Researcher: The target is a bacterial YecH family metal-binding protein: MSEDNKQIHGHAVMDMMIAADKPYSRETLRAEIIQRYGEDARFYTCSASDLDADELIDFLEAHGKFAGADSSFRVDPSKRCADDE

The starting design is an antibody Fv, numbered sequentially along each chain: VH: EVQLQESGPSLVKPSQTLSLTCSVTGDSVTSGDWSWIRKFPGNKLEYMGYIFSDGSILYHPSLKSRISITRDTSKNQYYLQLNSVTTEDTATYYCARLDYPYWGQGTSVTVSS VL: DIVLTQSPATLSVTPGDSVSLSCRASQSVLRELHWYQQKSHESPRLLIKYVSESVSGIPSRFSGSGSGTDFTLSINSVETEDFGMYFCQQALDLPMTFGGGTKLEIK

How does it sit on the target?

Modeller: The predictions give it no reliable placement. All structures and binding effects here are computed estimates that no experiment has checked.

Researcher: What does VL L94S do in CDR-L3?

Modeller: Leu94 has no dependable contacts to start from. The variant is predicted to bind worse, and trading a hydrophobic side chain for a small polar one leaves the pose unresolved.

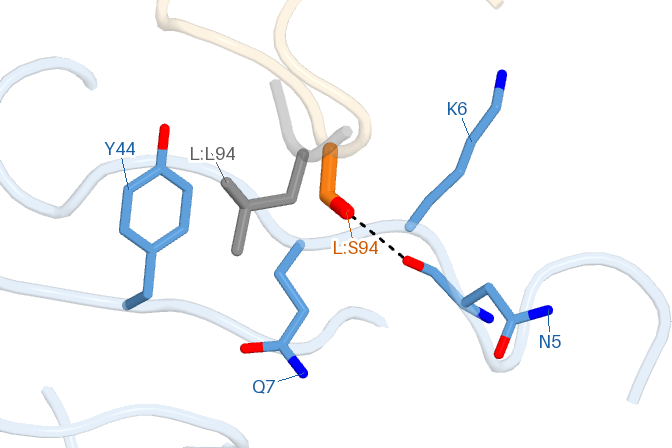
VL L94S with target Asn5, Lys6, Gln7 and Tyr44; the old side chain is gray, the new one orange and the target's residues blue. The close-ups each come from a single predicted structure, whose polar contacts are dashed; only those that persist from model to model count as bonds in the text.

Researcher: And VL L94I, which keeps that position hydrophobic?

Modeller: The predicted effect is negative too. Isoleucine branches closer to the backbone, but without a trustworthy pose I cannot say whether that matters.

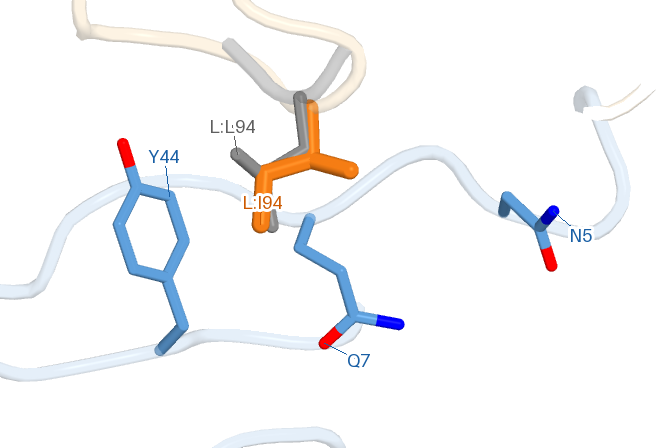
VL L94I with target Asn5, Gln7 and Tyr44.

Researcher: Suppose VL L94I comes with VH F52H in CDR-H2.

Modeller: Neither original residue has a known partner. The pair is predicted to be harmful, and placement stays uncertain. Since L94I also does worse alone, the histidine's share is unclear.

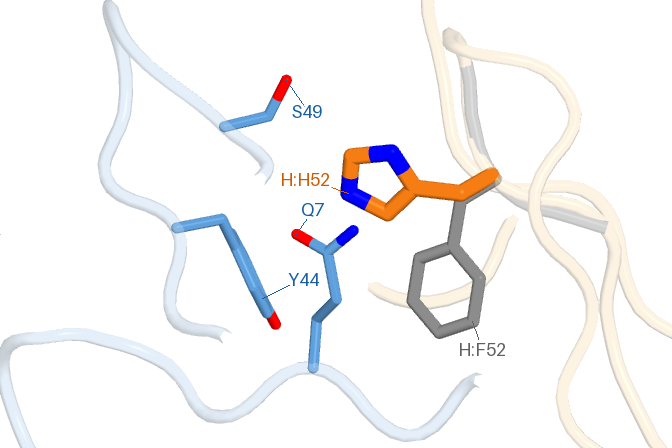
VH F52H with target Gln7, Tyr44 and Ser49, the old binder laid onto the new pose.

Researcher: What about VL E32Y in CDR-L1?

Modeller: Glu32's partners are unknown at this stage. Replacing the acid with an aromatic ring weakens the modelled interaction, with no credible contacts to explain why.

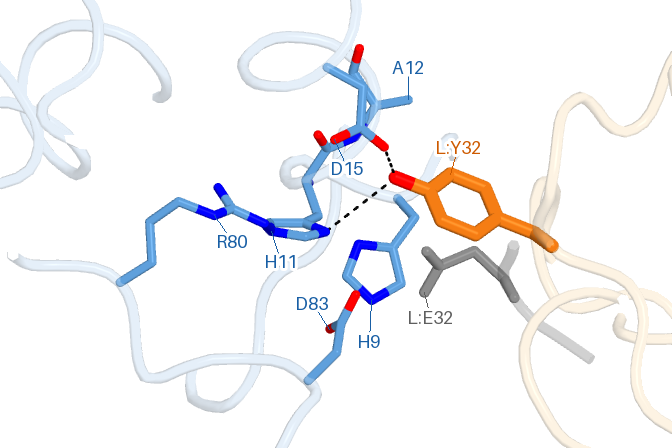
VL E32Y with target residues including His11, Asp15 and Arg80.

Researcher: How does VH F52T fare?

Modeller: It removes a ring whose contacts are undefined, and is predicted to bind worse. The binder still has no settled position.

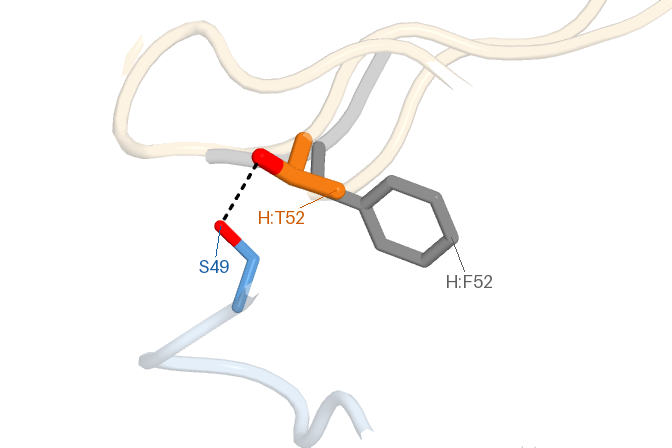
VH F52T with target Ser49, the old binder laid onto the new pose.

Researcher: And VH F52Y together with VL R31E?

Modeller: Neither Phe52 nor Arg31 can be placed against the target yet. The predicted effect is negative. The pose remains doubtful, and the added hydroxyl cannot be separated from the charge reversal.

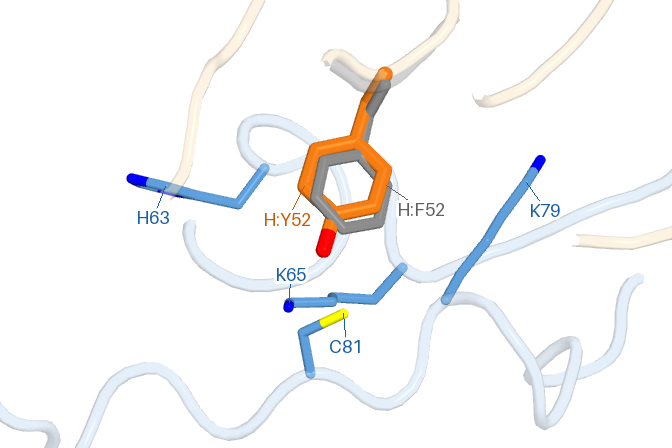
VH F52Y with target His63, Lys65, Lys79 and Cys81, the old binder laid onto the new pose.

Researcher: What happens with VH S56N and VL R31G?

Modeller: Ser56 and Arg31 have no assignable contacts. The combination is predicted to be harmful and again gives no firm pose, so the starting design remains the running best.

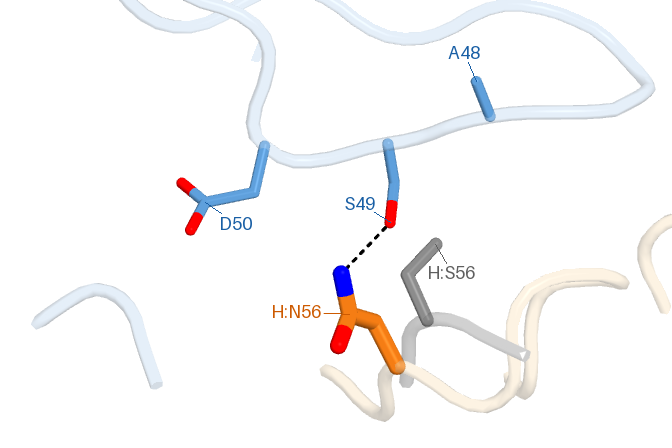
VH S56N with target Ala48, Ser49 and Asp50.

Researcher: How about VH D54N with VH L58H, both in CDR-H2?

Modeller: Asp54 and Leu58 likewise lack defined partners. This variant is predicted to bind far better and becomes the running best, now with a credible pose. Asn54 makes a backbone-to-backbone hydrogen bond with target Ser47 and rests against Ala48. His58 lies against target Asn5 and Gln7 and hydrogen-bonds to the Asn5 backbone. Shedding a negative charge may suit this acidic target, though neither change can be credited alone.

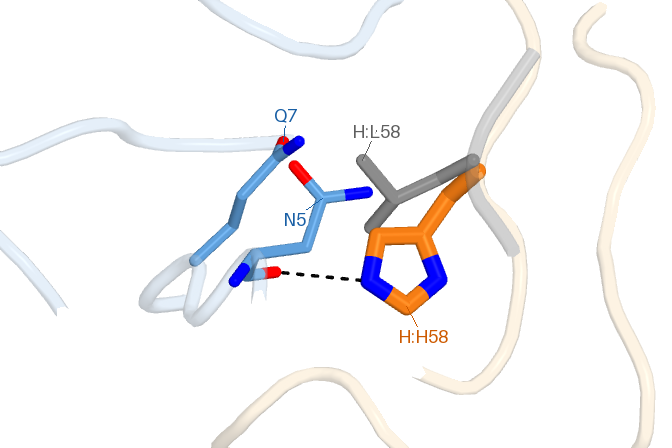
VH L58H with target Asn5 and Gln7.

Researcher: From there, what do VH S56D and VH I57P do?

Modeller: Ser56 hydrogen-bonds to both the backbone and side chain of target Ser49, which Ile57 only grazes. The modelled interaction gets much weaker, and the reliable pose is lost. Aspartate may be unwelcome near target Asp50, or proline may distort the loop by restricting its backbone.

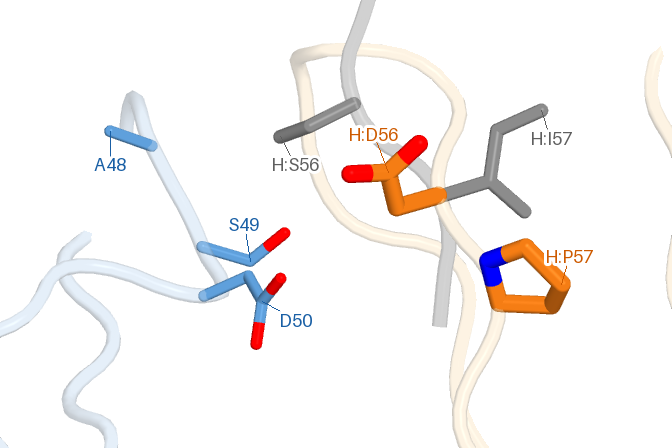
VH S56D and I57P with target Ala48, Ser49 and Asp50.

Researcher: And VH D33F in CDR-H1?

Modeller: Asp33 sits against target Cys46. The change is predicted to be very harmful, leaving no dependable placement. A bulky, rigid ring may not fit there.

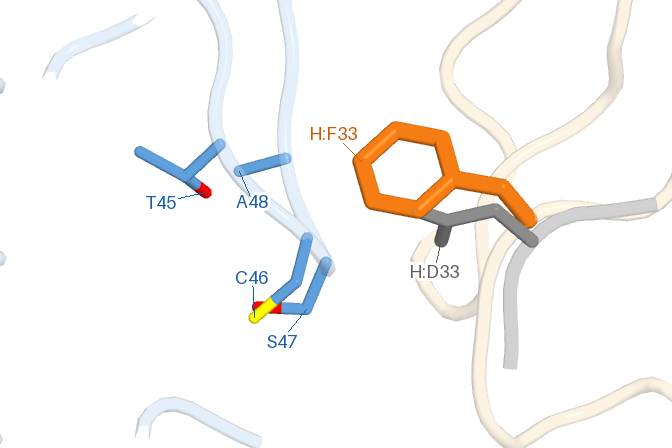
VH D33F with target Thr45, Cys46, Ser47 and Ala48, the variant laid onto the earlier design's pose.

Researcher: What about VH H58F?

Modeller: His58 has its hydrogen bond to the target's Asn5 backbone and its packing against Asn5 and Gln7. The predicted effect is positive, making this the running best. Phe58 keeps the packing without the hydrogen bond, which suggests that a flat ring covering these residues matters more than the polar contact.

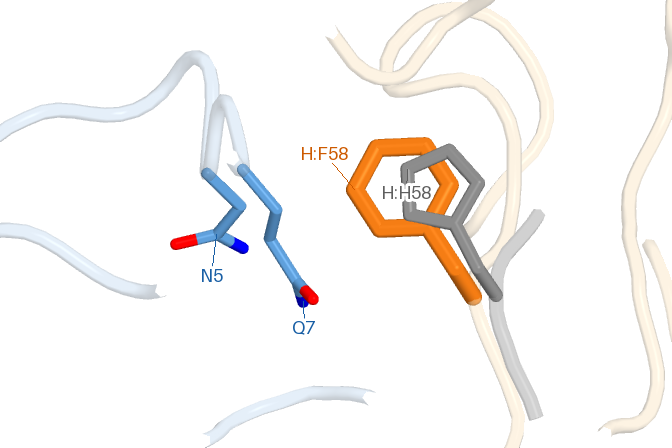
VH H58F with target Asn5 and Gln7.

Researcher: How do VL E32D and VL D93I fare together?

Modeller: Glu32 packs against and hydrogen-bonds to target His11, and forms a salt bridge with Arg80. Asp93 lies against target Lys6 in another salt bridge. The pair is predicted to be helpful and is carried forward. The shorter Asp32 retains all those contacts, while Ile93 keeps only the packing on Lys6. VL Leu30 now meets target Asp15, and VL Leu92 loses a backbone hydrogen bond to target Tyr44. Better packing may outweigh the lost polar contacts, but neither change is isolated.

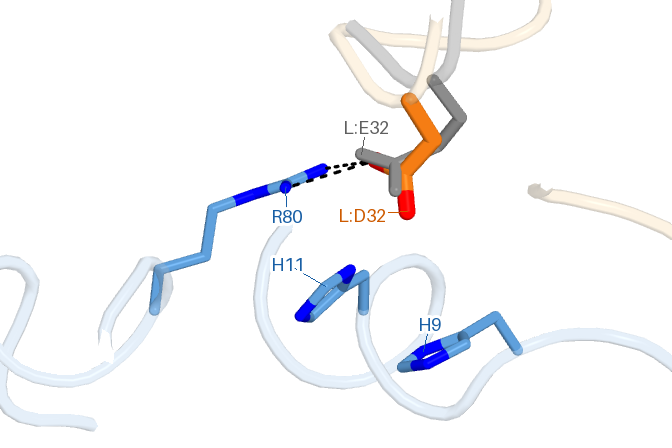
VL E32D with target His9, His11 and Arg80.

Researcher: What if VH N54R is combined with VH S56N?

Modeller: Asn54 holds target Ser47 through the backbone and touches Ala48, while Ser56 has its bonds to Ser49. This variant is predicted to bind far worse. Arg54 keeps those contacts and reaches target Phe59, but Asn56 hydrogen-bonds only to the Ser49 backbone, merely packing against the residue otherwise. VL Arg31 also leaves target Arg80. The missing serine-to-serine bond or the arginine's bulk could be responsible.

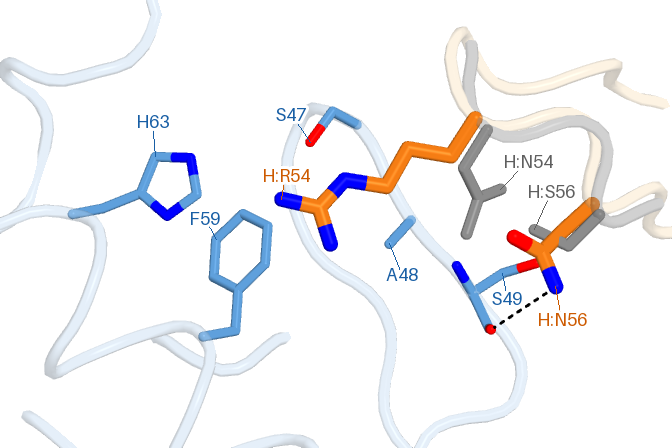
VH N54R and S56N with target Ser47, Ala48, Ser49, Phe59 and His63.

Researcher: And VL R31Q?

Modeller: Arg31 presses against target Arg80, bringing two positive charges close. The change is predicted to be harmless but no gain, so arginine stays. Gln31 scarcely reaches Arg80, so relief from repulsion may be cancelled by lost packing.

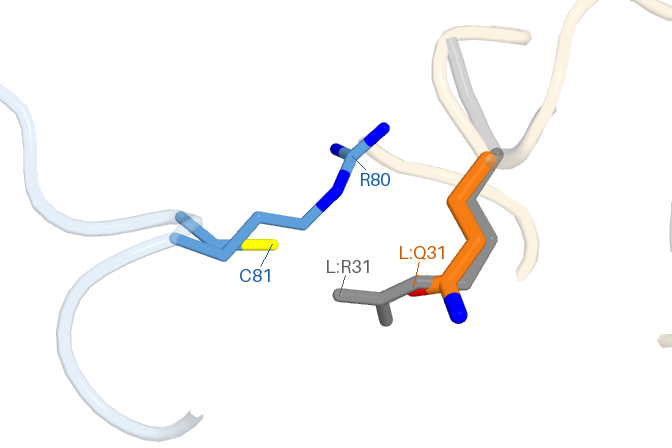
VL R31Q with target Arg80 and Cys81.

Researcher: What does VH D33M do?

Modeller: In the running best, Asp33 only brushes target Thr45, Cys46 and Ser47. The modelled interaction is about the same, and the change is not kept. Met33 packs against target Tyr44 and Cys46, while VL Arg31 loses its packing on Arg80. Methionine's flexibility may let it fit where phenylalanine apparently cannot.

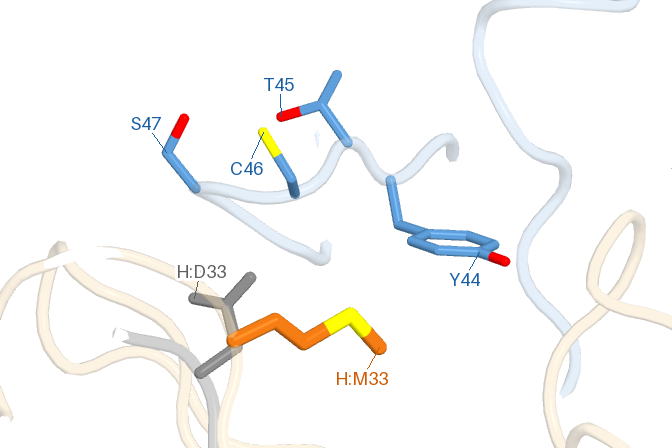
VH D33M with target Tyr44, Thr45, Cys46 and Ser47.

Researcher: How about VL A91S in CDR-L3?

Modeller: Ala91 hydrogen-bonds through its backbone to target Tyr44. With serine the modelled interaction gets stronger, giving a new running best. Ser91 makes the same bond, so the contacts do not explain the gain.

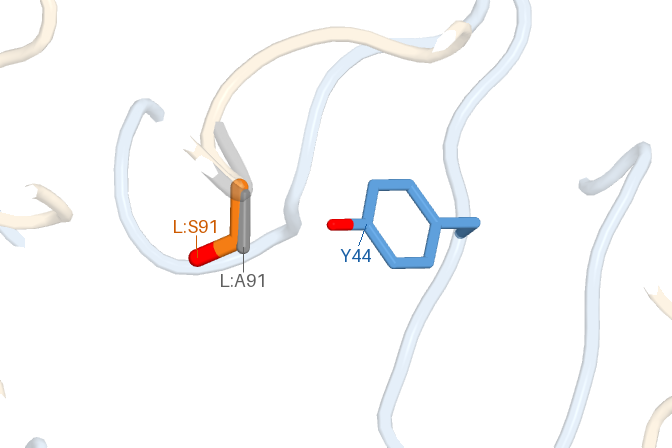
VL A91S with target Tyr44.

Researcher: And VL E53Q in CDR-L2?

Modeller: Glu53 makes only glancing contact with target Cys81. The predicted effect is neutral, and glutamate stays. Gln53 is just as peripheral, which probably makes the charge unimportant.

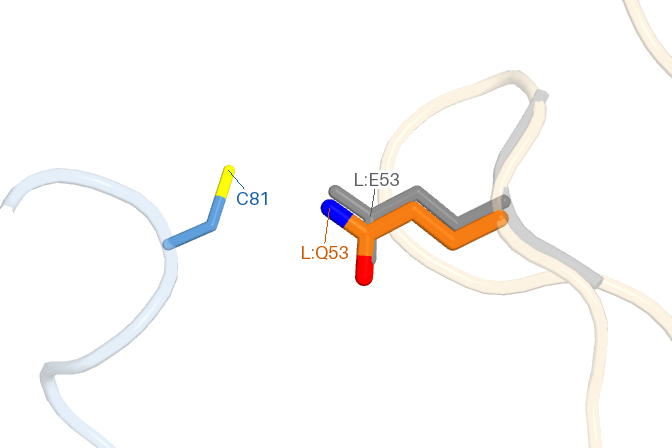
VL E53Q with target Cys81.

Researcher: Which design is best overall?

Modeller: The one carrying VH D54N and L58F with VL E32D, A91S and D93I. It has a confidently modelled interface and is predicted to bind far better than the start.

Its sequence is: VH: EVQLQESGPSLVKPSQTLSLTCSVTGDSVTSGDWSWIRKFPGNKLEYMGYIFSNGSIFYHPSLKSRISITRDTSKNQYYLQLNSVTTEDTATYYCARLDYPYWGQGTSVTVSS VL: DIVLTQSPATLSVTPGDSVSLSCRASQSVLRDLHWYQQKSHESPRLLIKYVSESVSGIPSRFSGSGSGTDFTLSINSVETEDFGMYFCQQSLILPMTFGGGTKLEIK

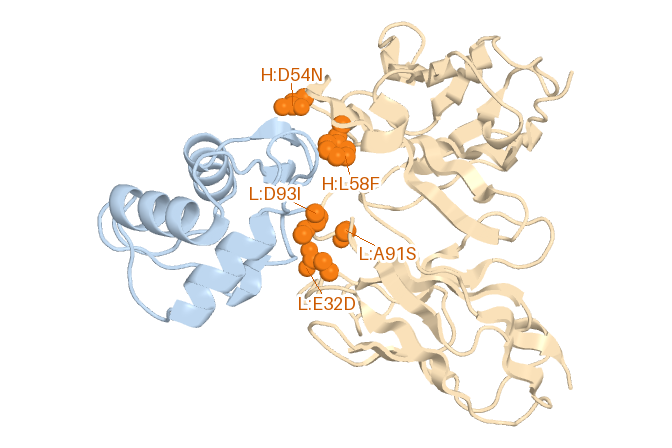
The whole final complex, with the target pale blue, the binder pale orange and side chains that differ from the start as orange spheres.

Researcher: So what does this target want from a binder?

Modeller: The predictions favor a CDR-H2 that follows target Ser47 to Ser49, with aromatic VH Phe52 for packing and small, neutral, polar Ser53, Asn54 and Ser56 for hydrogen bonds. At VH 58 they favor a nonpolar ring over target Asn5 and Gln7.

In VL, they favor an acid at 32 between target His11 and Arg80, flanked by Leu30 on Ala12 and Asp15 and by Tyr50 on His11 and Cys81. The backbones of VL Ser91, Leu92 and Leu94 bond to target Tyr44, His9 and Gln7 respectively. Hydrophobic side chains complete the patch, with VL Ile93 against Lys6, and Leu94 and Met96 against Tyr44. Glutamine at VL 31 or 53 makes little predicted difference.

The predictions disfavor replacing VH Phe52, VL Leu94 or the acid at VL 32, although that evidence comes from uncertain poses. They argue most strongly against phenylalanine at VH 33, and against the paired changes that put bulk, charge or proline into VH 54, 56 and 57.